Client: The target is a DUF4397 domain-containing protein: MLFRQNLPNLQSKIRFLYAIPSSPAVDIYLDGSLFVKDSPFSNISCYESVEPGTHELQLYITGTYVTPLFTRNIDILPDTSLTVNIVTSGGGISILVLNDVNVKGNMTLSFLRFINLSSNAPLMSLSLPNNIVLFDNVEYLETTGYLPLSPGIYNLKVTFSAIAGLEKYINERRLQNGRYYTIYIIGLLNRQPQIGYIMVEDGRD

The starting minibinder is: MEFTLKVEETEDGNSEIIIYKDKKNGKRVPLAPVTVKKDEDVEKYVEEIIEAFETLKKSGNDVKLRVE

The two are predicted to dock like this:
Amino acid sequence: MLFRQNLPNLQSKIRFLYAIPSSPAVDIYLDGSLFVKDSPFSNISCYESVEPGTHELQLYITGTYVTPLFTRNIDILPDTSLTVNIVTSGGGISILVLNDVNVKGNMTLSFLRFINLSSNAPLMSLSLPNNIVLFDNVEYLETTGYLPLSPGIYNLKVTFSAIAGLEKYINERRLQNGRYYTIYIIGLLNRQPQIGYIMVEDGRD
Amino acid sequence: MEFTLKVEETEDGNSEIIIYKDKKNGKRVPLAPVTVKKDEDVEKYVEEIIEAFETLKKSGNDVKLRVE
């Protein structure tokens, strides 16, 4: 005789970031059902609830449902939040799956993650204006962890390995108590769409 | 990434929680200072920070926190 434990919430959450530059918009299907419609480059969807387990991800050029551009199984653990980044790797479509965090009850710190999704950029570093390096030489598709920071308003600087004098700025970004953020660097260095950033809160919309 | 949490008393009787990012060369970068007033419960703040790091670990984030 087996009793099932009544857990308060076994569902998970998933969102998608479409980070392939210079490509048509896509429709994103999960288990054969349309999940995100008409996702252009740089779009990040809202979180949507999903059951734990194995799910089939398929991408189609928007408005088609004939031959998928990409098919991949994703394993989703219970009570997790995921950002699935749709990227290029090895000349084809790939994904970078990130576990997002939203820890209730922590009112003391904020947390920051830095992700390089710019396929032609060299290693990137993120620093404070006084040259304190927060993330050093981050590779394309490298999964960093979260860095603890005091809550506040930040001005941040992005620098590039072996490119002296090239600096990009991310200014006046508020990090709130008990919240988790990711900065994504997207786009192409010296080409269209030009390199830029997306900063989002993780684990909640 | 590896971190160390220390609690220090300040001159005015408050406590300061400092989280260091531990570098491979043995050096530490002080991050995220938190001042705790002397009439507040420092242990509660430390417990909250520990819980946050454990949740990060359970979510597949590569973090390790040592409490000094």

Consultant: All structures and binding effects here are computed predictions, not laboratory measurements.

Client: The binder's helix residue Ser59 hydrogen-bonds through its backbone to target Asn99. Is S59R a neutral change?

Consultant: No, it's predicted to be detrimental. Arginine forms a salt bridge with target Asp79 and touches Val101, but these apparently don't make up for losing the hydrogen bond. The starting design remains our reference.

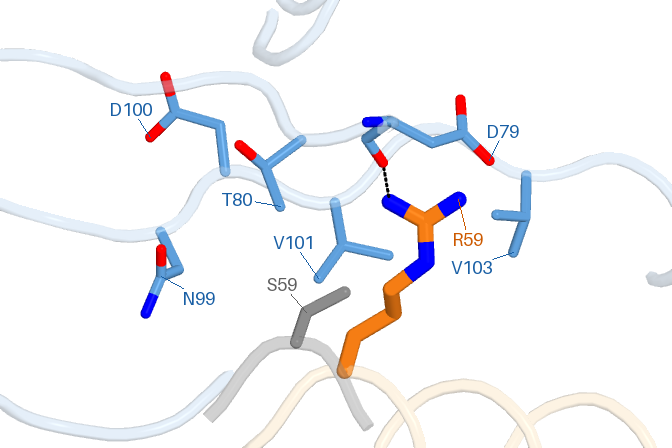
S59R, old side chain gray and new orange, with target Asp79, Asn99 and Val101 in blue. Throughout, dashed lines are the polar contacts of just the one model drawn; the description keeps to bonds found in a majority of the models.

Client: Binder Asn61, in a loop, rests against target Tyr146. Is the N61Q variant a stronger binder?

Consultant: Yes, it's predicted to be stronger, and becomes the reference. Glutamine touches target Gly145 and hydrogen-bonds to Tyr146's backbone, probably because its extra methylene brings the amide within reach.

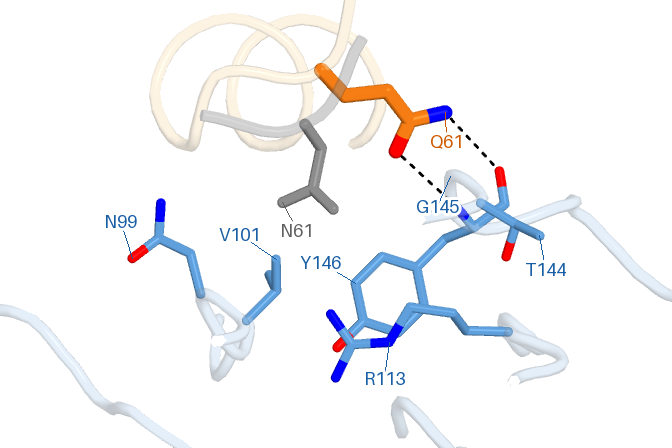
N61Q beside target Gly145 and Tyr146.

Client: On the binder's helix, Glu48 hydrogen-bonds to target Thr108 and the backbone of Met107. How would affinity compare with E48I?

Consultant: Expected affinity is far lower than the reference's. Isoleucine touches target Asn106, but its hydrocarbon side chain can make neither bond and probably suits this polar loop poorly.

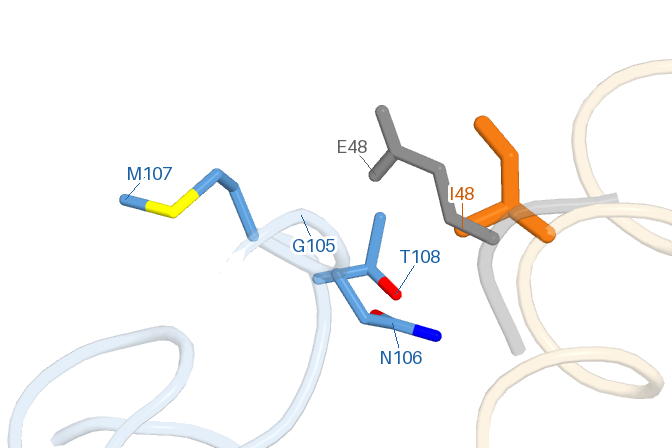
E48I beside target Asn106, Met107 and Thr108.

Client: Is E48S, replacing that same hydrogen-bonding glutamate, neutral?

Consultant: No, it's modelled as detrimental. Serine bonds to target Asn106 through both backbone and side chain, apparently an inadequate substitute for glutamate's bonds.

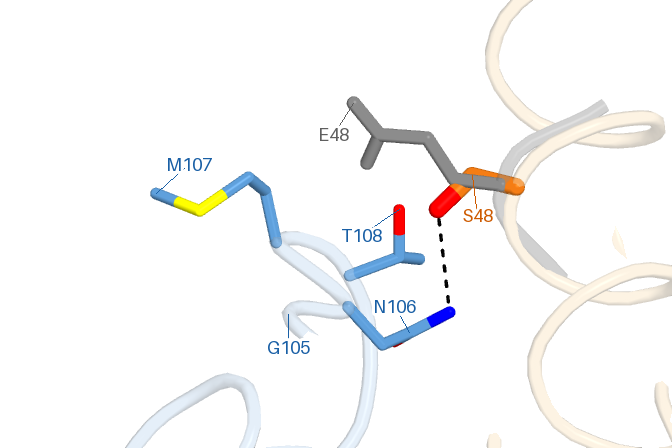
E48S with target Asn106, Met107 and Thr108.

Client: The binder's helix residue Ala52 sits against target Asn106 and Phe111. Does A52R bind more strongly?

Consultant: No, it's predicted to be far weaker, and no reliable binding arrangement emerges. A long, charged side chain probably cannot fit where the methyl group meets the aromatic ring.

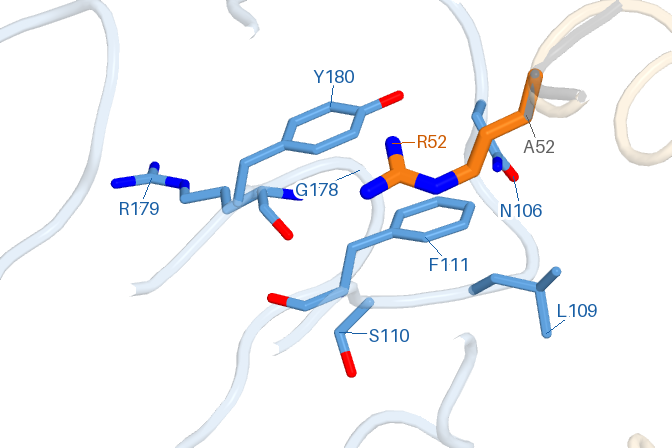
A52R overlaid on the earlier design's pose, near target Asn106 and Phe111.

Client: Binder Ile49, also helical, touches target Thr108 and Leu109. Imagine changing the reference only by I49E. How does affinity compare?

Consultant: Computed affinity is comparable, so Ile49 stays. Glutamate still touches target Leu109 and hydrogen-bonds to Thr108, perhaps trading some packing for a polar interaction of similar value.

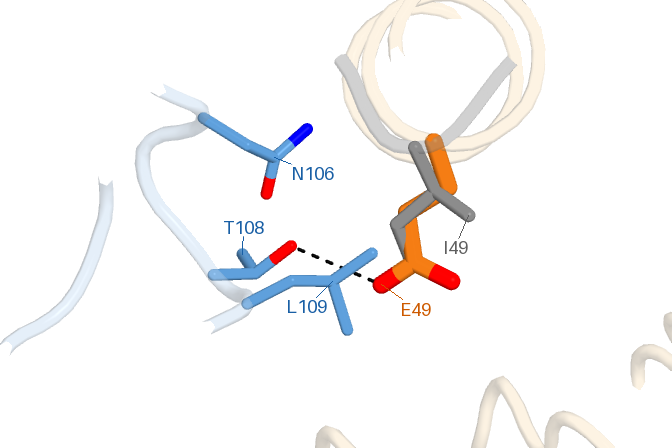
I49E beside target Thr108 and Leu109.

Client: In the reference, binder Ser59 only grazes target Asn99 and Val101. Is S59L neutral?

Consultant: Yes, it's predicted to be neutral, and isn't kept. Leucine lies against target Asn99, Asp100, Val101 and Tyr146. Covering polar groups may offset the added hydrophobic contact.

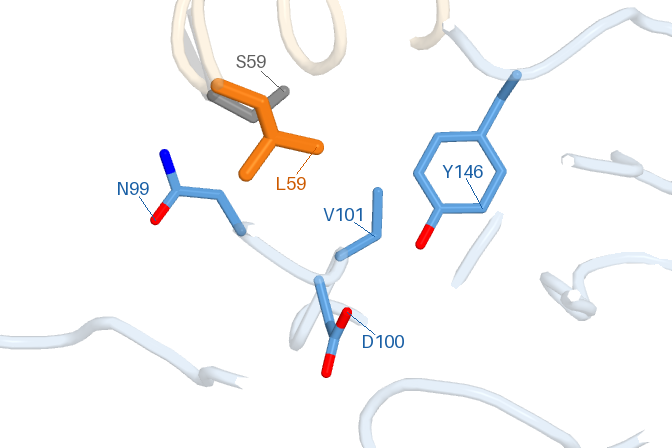
S59L among target Asn99, Asp100, Val101 and Tyr146.

Client: Back to binder Glu48, with its bonds to target Met107 and Thr108. Is E48G a stronger binder?

Consultant: Yes, stronger in the prediction, so E48G joins N61Q in the reference. Glycine's backbone bonds to target Asn106, while binder Ile49 loses target Thr108 and binder Thr55 loses target Val103. Serine also bonds to Asn106, so that bond alone can't explain the gain. Having no side chain may let the helix settle differently against this loop.

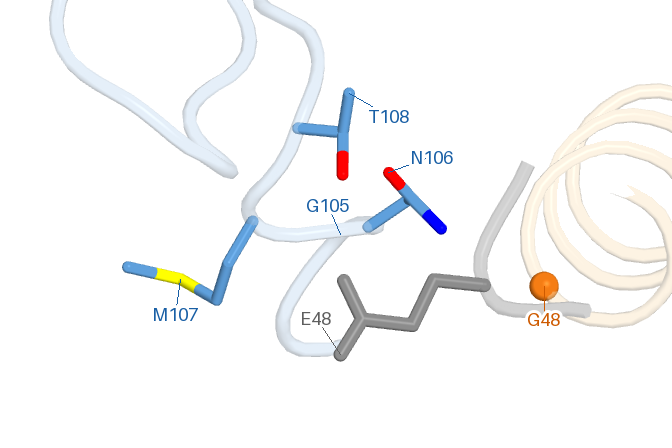
E48G near target Asn106, Met107 and Thr108.

Client: Glu9, on the binder's first strand, has no consistent target contact. How would affinity compare with E9K?

Consultant: It's expected to be roughly unchanged, and Glu9 stays. Lysine doesn't engage the target either, which likely makes the charge reversal harmless, although binder Leu31 loses contact with target Leu149.

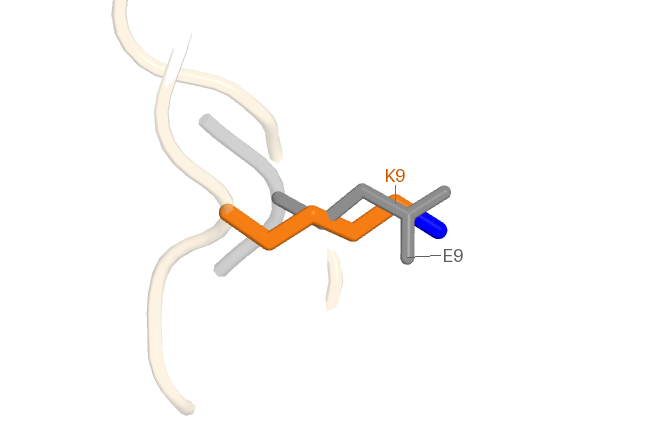
E9K, with no target residue close enough to draw.

Client: Lys44 on the binder's helix also lacks a steady partner on the target. Is K44E neutral?

Consultant: Yes, neutral as modelled, and not carried forward. Glutamate finds no partner either, so charge here seems to matter little.

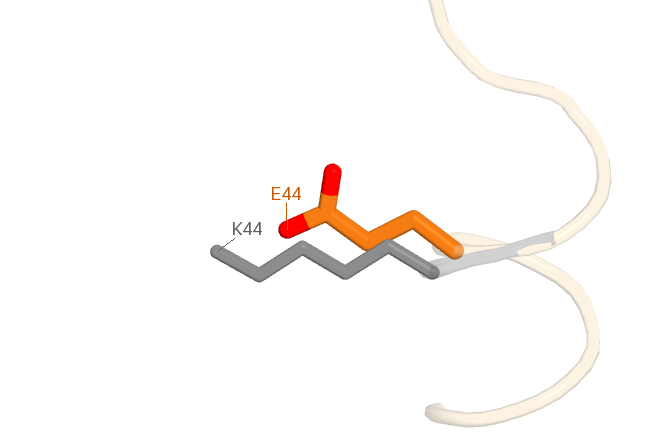
K44E, with no target residue near enough to show.

Client: Ala32, on the binder's third strand, touches target Leu149. Is A32L stronger?

Consultant: No, predicted binding is much weaker. Leucine contacts target Tyr154 and makes a backbone hydrogen bond to Ser150, but both it and binder Leu31 lose target Leu149. The added bulk may displace the strand.

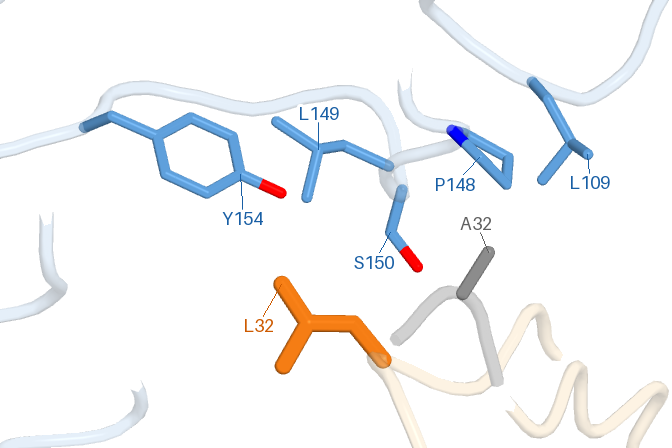
A32L beside target Leu149, Ser150 and Tyr154.

Client: Ile19, on the binder's second strand, meets target Leu109 and Pro148. How would a design with I19Y compare?

Consultant: Its expected affinity is far lower, and it can't be placed on the target with confidence. Tyrosine's large ring and hydroxyl probably don't fit this hydrophobic spot.

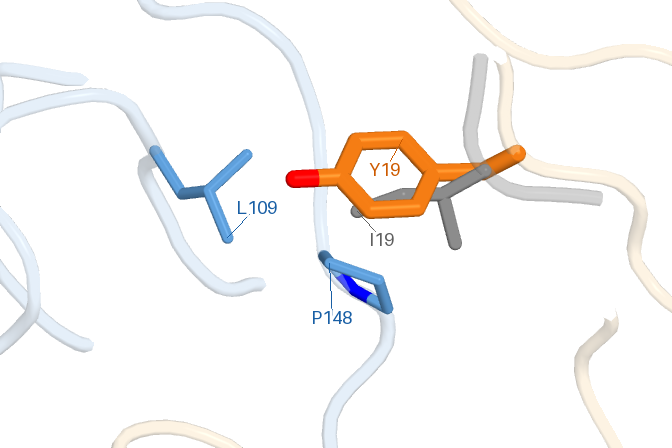
I19Y overlaid on the earlier design's pose, beside target Leu109 and Pro148.

Client: The binder's helix residue Leu56 leans on target Tyr146. Is L56I a neutral mutation?

Consultant: No, it's computed to be detrimental. Isoleucine keeps that contact and adds target Phe111 and Tyr180. Other contacts appear too, though binder Leu31 loses target Leu149. The contacts don't clearly explain the decline; branching nearer the backbone may suit the helix less well.

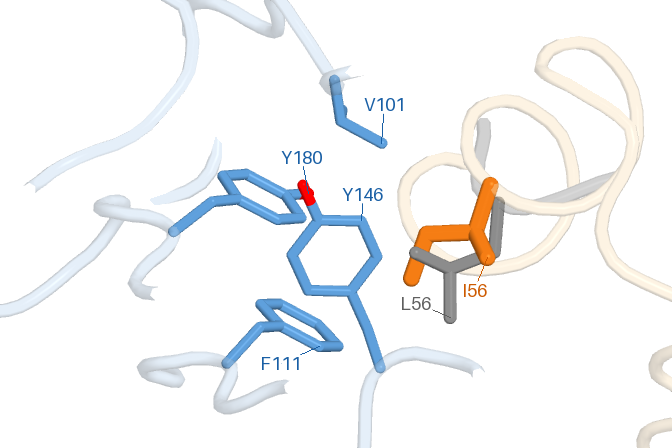
L56I among target Phe111, Tyr146 and Tyr180.

Client: The binder's loop residue Gln61 touches target Gly145 and bonds to Tyr146's backbone. Is Q61F stronger?

Consultant: No, it's predicted to be far weaker. Phenylalanine lies against target Val101 and Tyr146, but its ring cannot make the hydrogen bond, which suggests that bond is what makes glutamine useful.

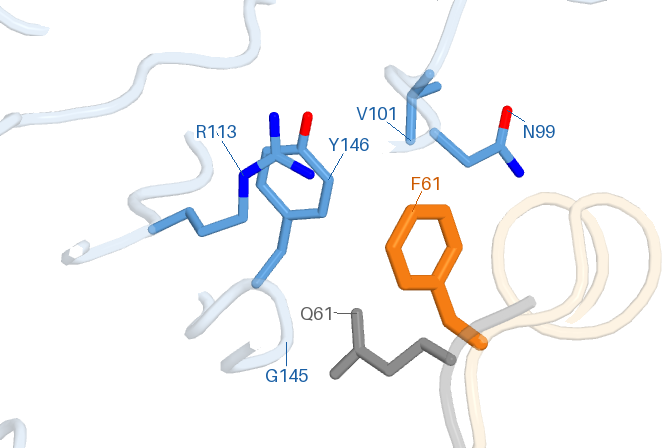
Q61F near target Val101, Gly145 and Tyr146.

Client: Pro33, on the binder's third strand, hydrogen-bonds through its backbone to target Ser150. How would affinity compare with P33V?

Consultant: Modelled affinity is higher, making this design the reference. Valine keeps the bond, while binder Ile19 loses target Pro148 and binder Lys21 loses target Leu147. Contacts don't explain the gain, but valine generally suits strands better than proline does.

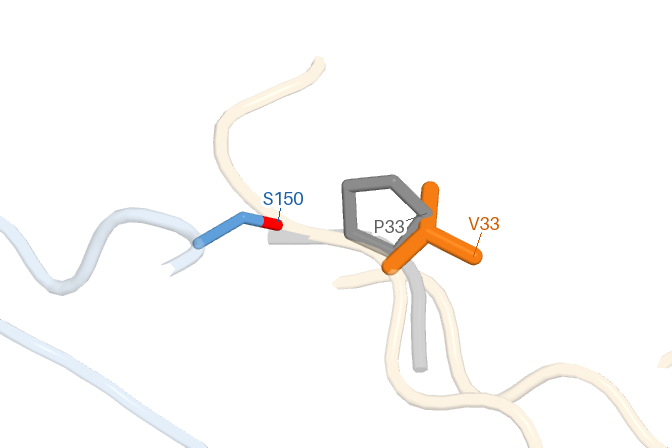
P33V beside target Ser150.

Client: Phe3, on the binder's first strand, rests on target Leu147 and Pro148. Is F3Y neutral?

Consultant: No, it's predicted to be detrimental. Tyrosine keeps both contacts, but binder Met1 loses target Gly145 and Leu147, while contacts form elsewhere. The hydroxyl may be awkward beside this nonpolar patch and shift the binder.

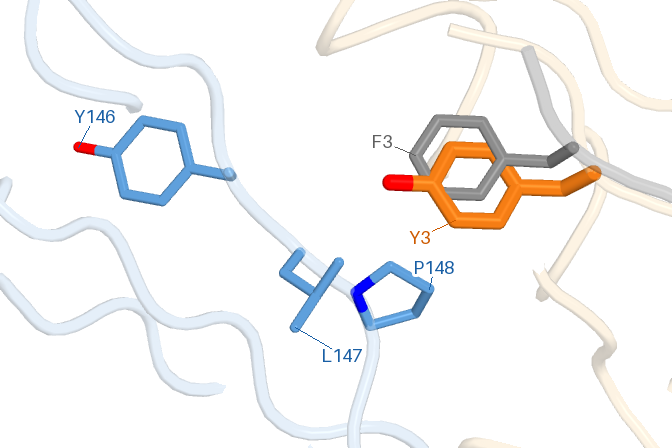
F3Y beside target Leu147 and Pro148.

Client: Returning to binder Ala32, against target Leu149, is A32M a stronger binder?

Consultant: No, it's expected to be much weaker. Methionine reaches target Leu109, Pro148 and Leu149, but binder Ile19 loses Leu109 and binder Leu31 loses Pro148. As with leucine, the larger side chain seems to crowd out its neighbours.

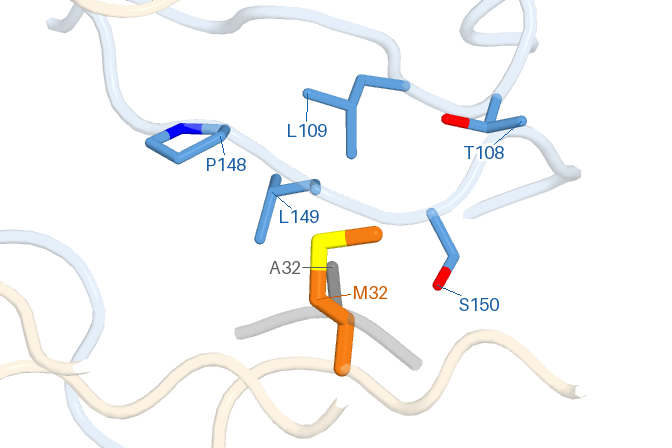
A32M among target Leu109, Pro148 and Leu149.

Client: Which design is best overall?

Consultant: The one carrying N61Q, E48G and P33V. It's predicted to bind far better than the start, with a confidently modelled interface. Its sequence is: MEFTLKVEETEDGNSEIIIYKDKKNGKRVPLAVVTVKKDEDVEKYVEGIIEAFETLKKSGQDVKLRVE

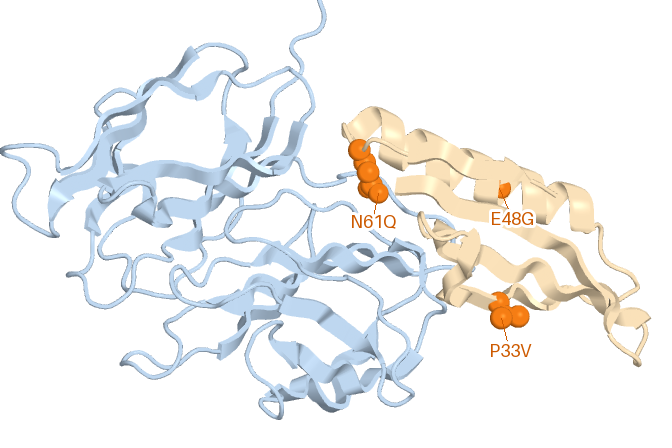
The final complex, target pale blue and binder pale orange, with side chains that differ from the start as orange spheres.

Client: What does this target want from a binder?

Consultant: The predictions favor snug hydrophobic packing. Binder Phe3, Leu31, Ala32 and Phe53 cover the target strand from Leu147 to Leu149. Binder Ile19 and Ile49 meet target Leu109, while binder Ala52 and Leu56 meet target Phe111 and Tyr146, respectively. Hydrogen bonds complete the interface, from binder Gln61 and Lys21 to the target's backbone, and from the binder's backbone to target Asn99, Asn106 and Ser150.

Among the binder residues tried, they favor glutamine at 61 for its polar reach, glycine at 48, valine at 33 and small alanines at 32 and 52, while keeping Phe3, Ile19 and Leu56. They disfavor added bulk at 19, 32 and 52, hydrophobic replacements at 48 and 61, and arginine at 59. Charge reversals at 9 and 44 change little, and extra contacts alone are a poor guide to predicted affinity.